Q: Which surface of the target does this binder cover? The target is a tail fiber assembly protein from Enterobacterales, possibly one domain of it.

Target sequence: MKTSGIFKHYDAASHWGGLSNKQIEALSGEASLLHHIATTTSGALFLRDEHGHDWYLWQKALSDNTLKVAYNPADGLVSHTAFDASALVPDNLAVAEIVADKVPAGYDHPGTVLRFAGGVLSIVPPDPVVQARARLAQLQLEADRVIAPLARAVTHGMATDPEKARLGAWEKYTVLLSRVDPRTPEYPQKPE

Starting minibinder, 63 residues: MVELRLPEDPAERQRLFARLRRRVRRKYPKGSEEFIRALAILAYILRRKADEEAVREFRELLR

Backbone model:
């Protein structure tokens, strides 16, 4: 499994355009291709890690059968993953390749947070406070959908006595939701 | 015509990159000069706002 340094933007036109004709003739086919692109394209993003690896060249050595992860080495948090490295733009990120049998099940499920540290890719368990805040946001959204038509009926003098009572119950419920501590959530009972 | 508006959210930028990359992949072999050039221009556009020359060059590659 290969791991890079942190890729950063570099001035590819100056780097590749400073070569002599003799140096150009000695380039490998892949490096010659990059030389041509860098010297003929003015608006292009080129990335190089602190080891001197150009991203477009380095990615060609990676296996199609490994998962590539672009991550921040400072905290190990993974920003993007792909089996095809060309789908990544690792701007200010390092890249590692992970063999398929070491990729945790569920890595690609929506909302999953991944960490790469110590050569290991793992799923970060959901933070209970973050989960509680998300649930509260969903309950508030549901309440708003119930409240909106009832409130309009009241505004236009069209609400029945049961509709007015239901509006009051749901409004009280939203007040109680706003007071839930996500660190120790106690959810109020939803009105009918 | 390829519409290139830079989303403010970095996650939206990455999704746009991936979507447009699939169009580049259909037209050019992975690892070809045109493939790398198109992706390097696309990455540049999505990092740096409002470069009309780069957008025009990218559109020409996808024409």
């Amino acid at each position: 499994m290969k791991t890079s340094g942190i890729f950063k933007h570099y001035d590819a036109a100056s780097h590749w355009g400073g070569l002599s004709n003799k140096q150009i003739e000695a380039l490998s086919g892949e490096a010659s291709l990059l030389h041509h692109i860098a010297t003929t394209t003015s608006g292009a993003l080129f990335l190089r890690d602190e080891h001197g690896h150009d991203w477009y060249l380095w990615q060609k050595a990676l296996s199609d059968n490994t998962l590539k992860v672009a991550y921040n080495p400072a905290d190990g948090l993974v920003s993007h993953t792909a089996f095809d490295a060309s789908a990544l733009v690792p701007d200010n990120l390092a890249v590692a390749e992970i063999v398929a049998d070491k990729v945790p099940a569920g890595y690609d499920h929506p909302g999953t947070v991944l960490r790469f540290a110590g050569g290991v890719l793992s799923i970060v368990p959901p933070d209970p406070v973050v989960q509680a805040r998300a649930r509260l946001a969903q309950l508030q959204l549901e309440a708003d959908r119930v409240i909106a038509p009832l409130a309009r009926a009241v505004t236009h003098g069209m609400a029945t006595d049961p509709e007015k009572a239901r509006l009051g119950a749901w409004e009280k419920y939203t007040v109680l939701l706003s007071r839930v501590d996500p660190r120790t959530p106690e959810y109020p009972q939803k009105p009918e | 015509m390829v519409e290139l508006r830079l989303p403010e959210d970095p996650a939206e930028r990455q999704r746009l990159f991936a979507r447009l990359r699939r169009r580049v992949r259909r037209k050019y072999p992975k690892g070809s000069e045109e493939f790398i050039r198109a992706l390097a221009i696309l990455a540049y556009i999505l990092r740096r706002k409002a470069d009309e020359e780069a957008v025009r060059e990218f559109r020409e590659l996808l024409r």

A: It covers the target's hydrophobic I37, L45, Y56 and V89, along with polar T41 and S86 and acidic D64, D84 and D91. Binder helix 2 supplies most contacts, helped by helix 1 and the loop between them. Every structure and binding verdict here comes from prediction, not measurement. Each step is compared with the reference, the best design so far.

Q: What does A54S, in binder helix 3, do?

A: Predicted binding is improved, and this becomes the reference. Serine only grazes target G43, as alanine does. The gain may be indirect, since binder R48 now lies against target L45 and forms a salt bridge with D91.

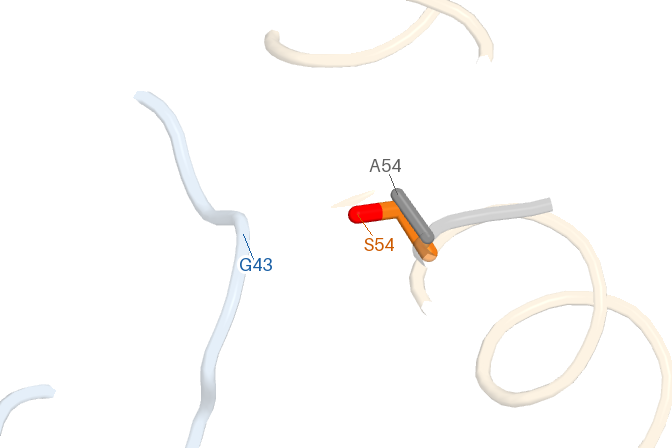
A54S beside target G43, with the old side chain gray, the new one orange and target residues blue. Here and below, any dashes link polar atoms that lie close in one sampled model; the text goes by what most predictions agree on, which may be fewer bonds.

Q: And A40D, in helix 2?

A: It is predicted to be strongly deleterious. The alanine nestles against target A44 and Y56, its backbone hydrogen-bonded to that of L45. The variant cannot be placed reliably, plausibly because this snug site would bury the aspartate's charge.

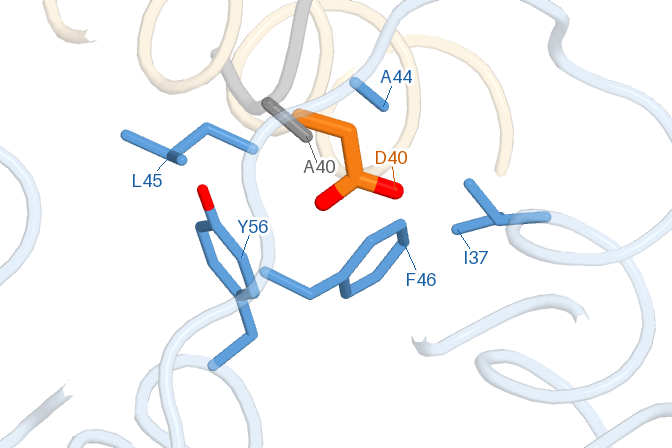
A40D overlaid on the reference pose, with target A44, L45 and Y56.

Q: How about R37F with I41L, both in helix 2?

A: The pair underperforms in silico. Phenylalanine touches target I37 and T41 but cannot make arginine's hydrogen bonds to T40 and T41, while binder residue 41 shifts from target T41 to G43. Either change could be responsible.

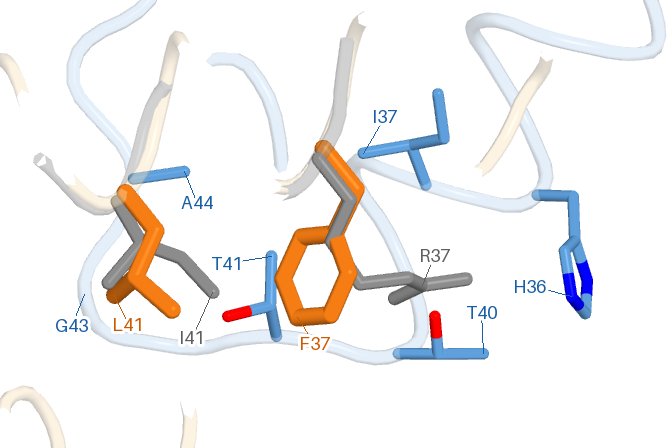
R37F and I41L with target I37, T40, T41 and G43.

Q: What happens with R47I, further along helix 2?

A: Predicted binding is essentially unchanged, so the reference stays. Both side chains rest on target L45 and V89, and isoleucine also meets D91. A positive charge seems dispensable here.

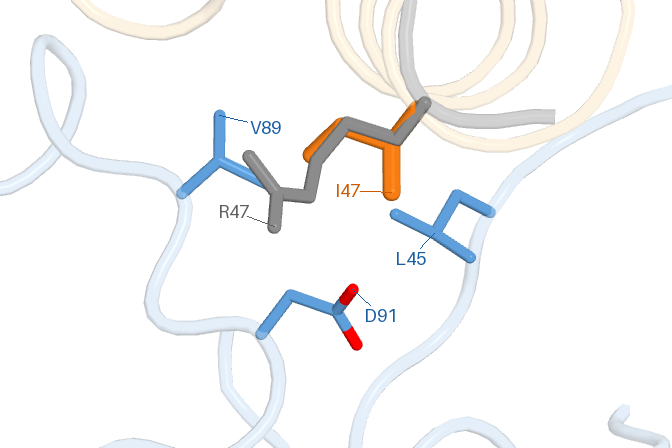
R47I with target L45, V89 and D91.

Q: What about R21N in helix 1, K30Y in the loop and S54Y together?

A: Predicted affinity is lower. Binder N21 hydrogen-bonds to target D84 and S86 but loses the salt bridge. Binder Y30 trades salt bridges with target D64 and D84 for contacts with Q59 and K60. The lost charge pairing may outweigh binder Y54's new packing against target S42 and G43.

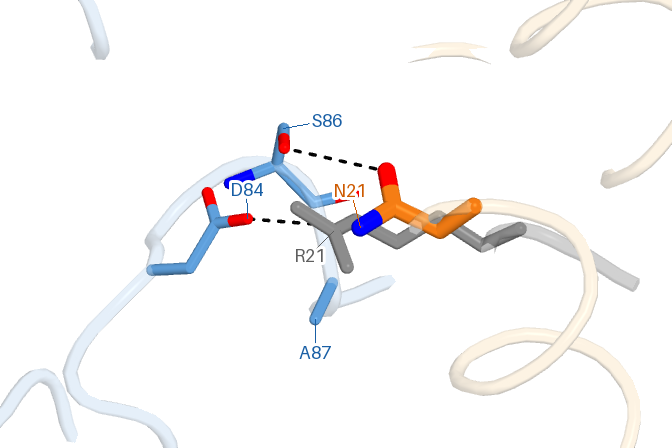
R21N with target D84, S86 and A87.

Q: How do A40N and Y44L fare in helix 2?

A: This variant is predicted to bind more weakly. Leucine keeps tyrosine's contacts with target G43, A44 and L45. Asparagine meets target F46 and Y56, but the backbone hydrogen bond to L45 disappears, and contacts from binder helix 1 and the loop rearrange. The larger residue 40 may push the backbones apart.

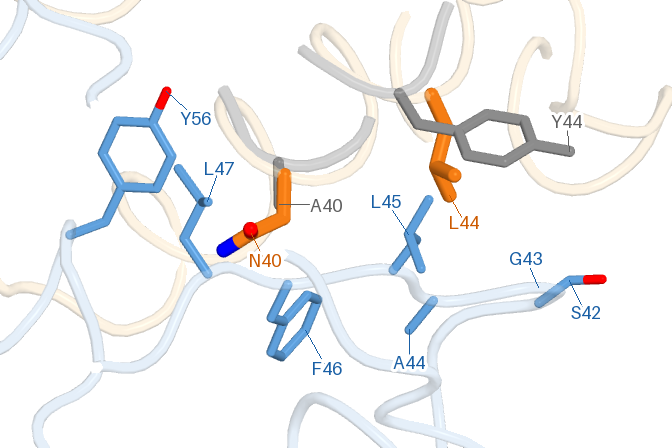
A40N and Y44L with target G43, A44, L45, F46 and Y56.

Q: And R37D with L39A, in the same helix?

A: Predicted binding is sharply reduced, with no dependable pose to inspect. In the reference, binder R37 hydrogen-bonds to target T40 and T41, while binder L39 only brushes target Y56 and S86. Aspartate may be too short for those bonds, though its effect is not isolated.

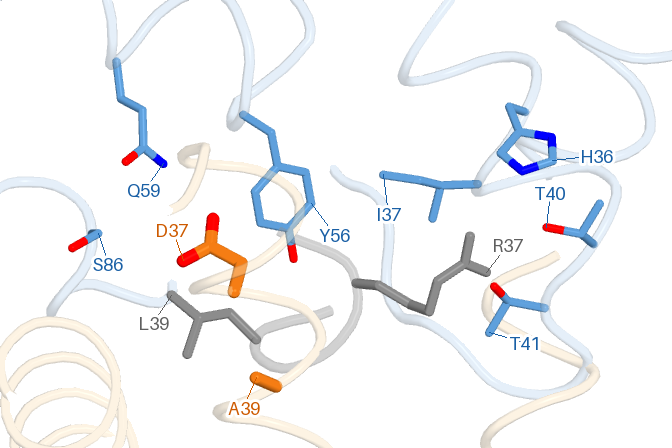
R37D and L39A overlaid on the reference pose, with target T40, T41, Y56 and S86.

Q: What does R37N do alongside R48E, also in helix 2?

A: The variant underperforms badly in silico, and its placement is uncertain. Asparagine shortens the side chain that reaches target T40 and T41. Glutamate puts a negative charge where binder R48 pairs with target D91, so repulsion may contribute.

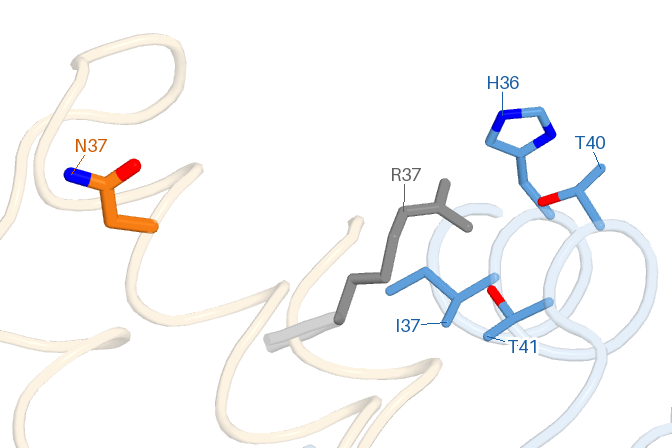
R37N overlaid on the reference pose, with target I37, T40 and T41.

Q: What comes of R21Y with R47H?

A: This design is predicted to bind more tightly and becomes the reference. Tyrosine replaces the salt bridge to target D84 with a hydrogen bond and lies across D84, S86 and A87. Histidine keeps target V89 but leaves L45. The tyrosine ring's broader packing could explain the gain, but neither mutation appears alone.

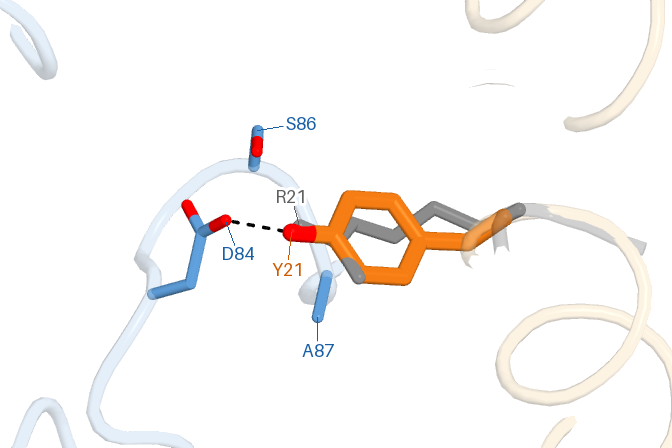
R21Y with target D84, S86 and A87.

Q: How about three neighbors in helix 2: F35D, I36L and R37L?

A: Predicted affinity is far lower, and no trustworthy pose emerges. In the reference, these positions respectively touch target S86, pack against I37 and Y56, and hydrogen-bond to T40 and T41. Altering charge, shape and hydrogen bonding together probably disrupts that fit.

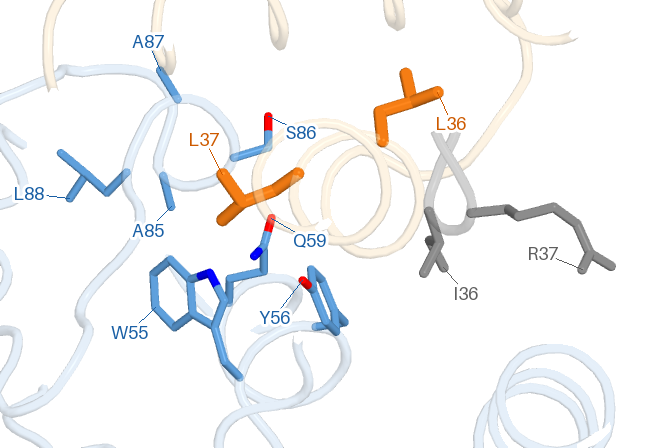
R37L and I36L overlaid on the reference pose, with target W55, Y56 and S86.

Q: And R37L with E33N, early in helix 2, and S54L?

A: The combination is predicted to be deleterious. Binder L37 retains target I37 but loses the threonine hydrogen bonds. Binder N33 keeps target L33 while losing I37 and the hydrogen bond to H36. Binder L54 settles against target G43, but binder E53 loses target S42. The missing hydrogen bonds are a plausible cause.

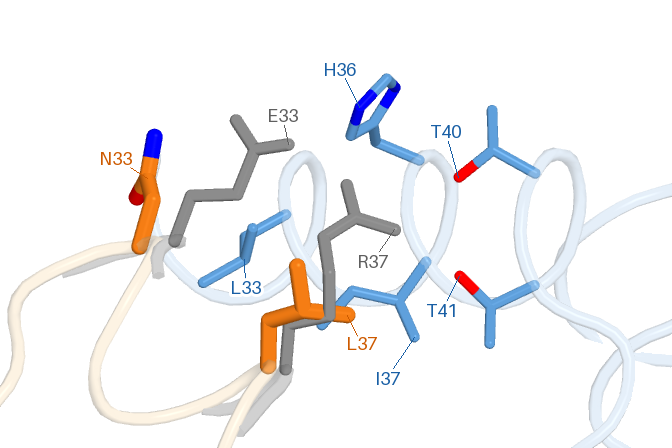
R37L and E33N with target L33, H36, I37, T40 and T41.

Q: What about the step combining Y21I, F35Y and I36F?

A: Predicted binding is reduced. Isoleucine gives up target D84 and A87 and scarcely reaches S86. Binder Y35 hydrogen-bonds to target S86 in place of packing, and binder F36 keeps target Y56 but exchanges I37 for E30. Losses at binder positions 21 and 36 may both matter.

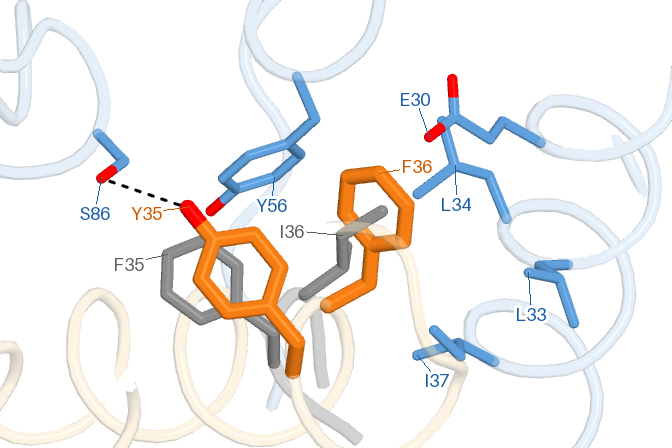
I36F and F35Y with target E30, I37, Y56 and S86.

Q: How does R48F with S54T compare?

A: It is predicted to bind much more weakly. Phenylalanine meets target H9, abandoning arginine's contact with L45 and salt bridge with D91. Binder H47 picks up target D91, apparently without compensating. Threonine, like serine, just skims target G43, so R48F is the likelier cause, although binder E53 also loses target S42.

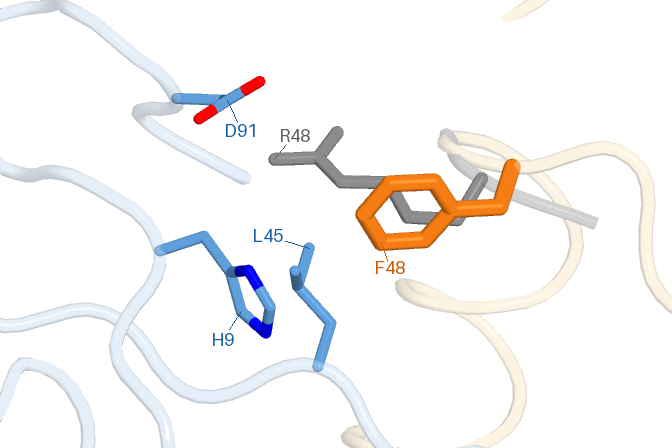
R48F with target H9, L45 and D91.

Q: What do Q14N, in helix 1, Y21H and R37Q do together?

A: They outperform the reference in silico and are carried forward. Binder N14 stays against target H80 and adds a hydrogen bond to S79. Histidine still covers target S86 and A87, hydrogen-bonding to S86 instead of D84. Glutamine keeps target I37 and the bond to T41, losing T40. The added bond to target S79 may help, but the credit cannot be divided.

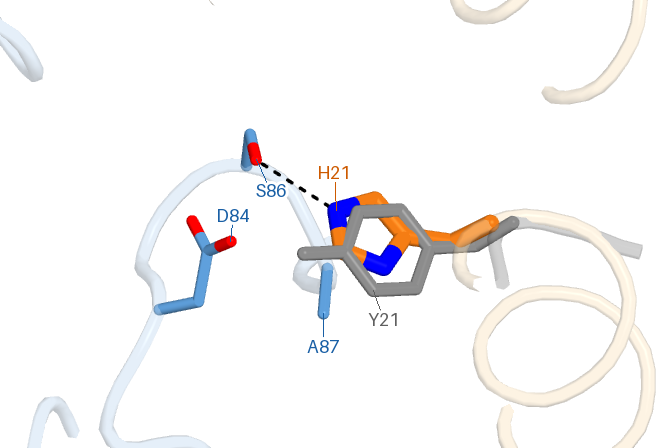
Y21H with target D84, S86 and A87.

Q: And K30R with S54G?

A: The pair is predicted to be about neutral, so the reference stands. Arginine preserves lysine's salt bridges with target D64 and D84. Glycine loses a marginal contact with target G43, and binder E53 loses its hydrogen bond to target S42, at little apparent cost.

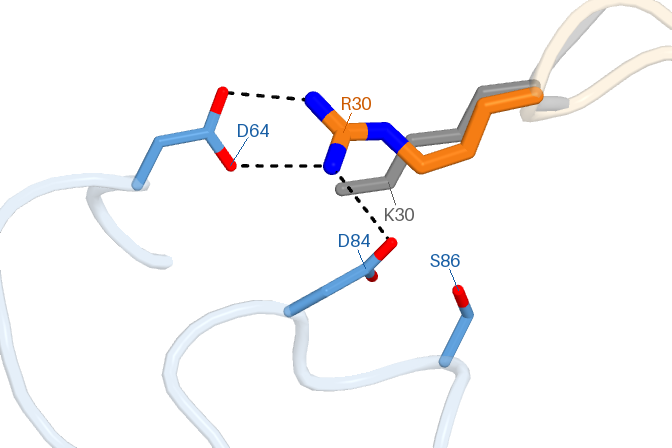
K30R with target D64, D84 and S86.

Q: Which design is best overall?

A: The one carrying Q14N, R21H, R37Q, R47H and A54S. Its predicted binding is greatly improved over the start, and its interface is modelled with confidence.

Final sequence: MVELRLPEDPAERNRLFARLHRRVRRKYPKGSEEFIQALAILAYILHRKADEESVREFRELLR

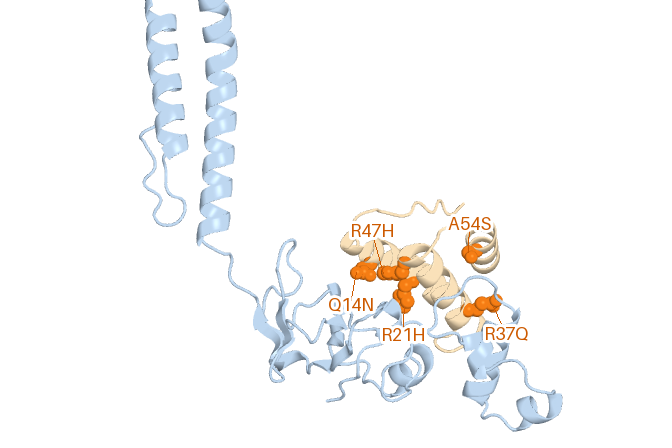
The final complex, with the target pale blue, the binder pale orange and side chains that differ from the start as orange spheres.

Q: What does this target want from a binder?

A: The predictions favor a helix that lays binder I36, A40, A43 and Y44 across target I37, Y56, L45 and V89. Position 40 seems to need a small side chain so that its backbone can bond to target L45. Around this core, they favor positive charges at binder 30, facing target D64 and D84, and at binder 48, facing target D91.

The best designs also have a polar ring at binder 21, over target S86 and A87, and long polar side chains at binder 33 and 37, reaching target H36 and T41. Asparagine at binder 14 can bond to target S79. Binder 47 tolerates several side chains, and serine suits binder 54.

The predictions argue against aspartate or asparagine at binder 40, short or purely hydrophobic residues at 37, and removing the positive charge at 30 or 48. Most of these preferences are inferred from combined mutations, so they are less certain than the case against A40D.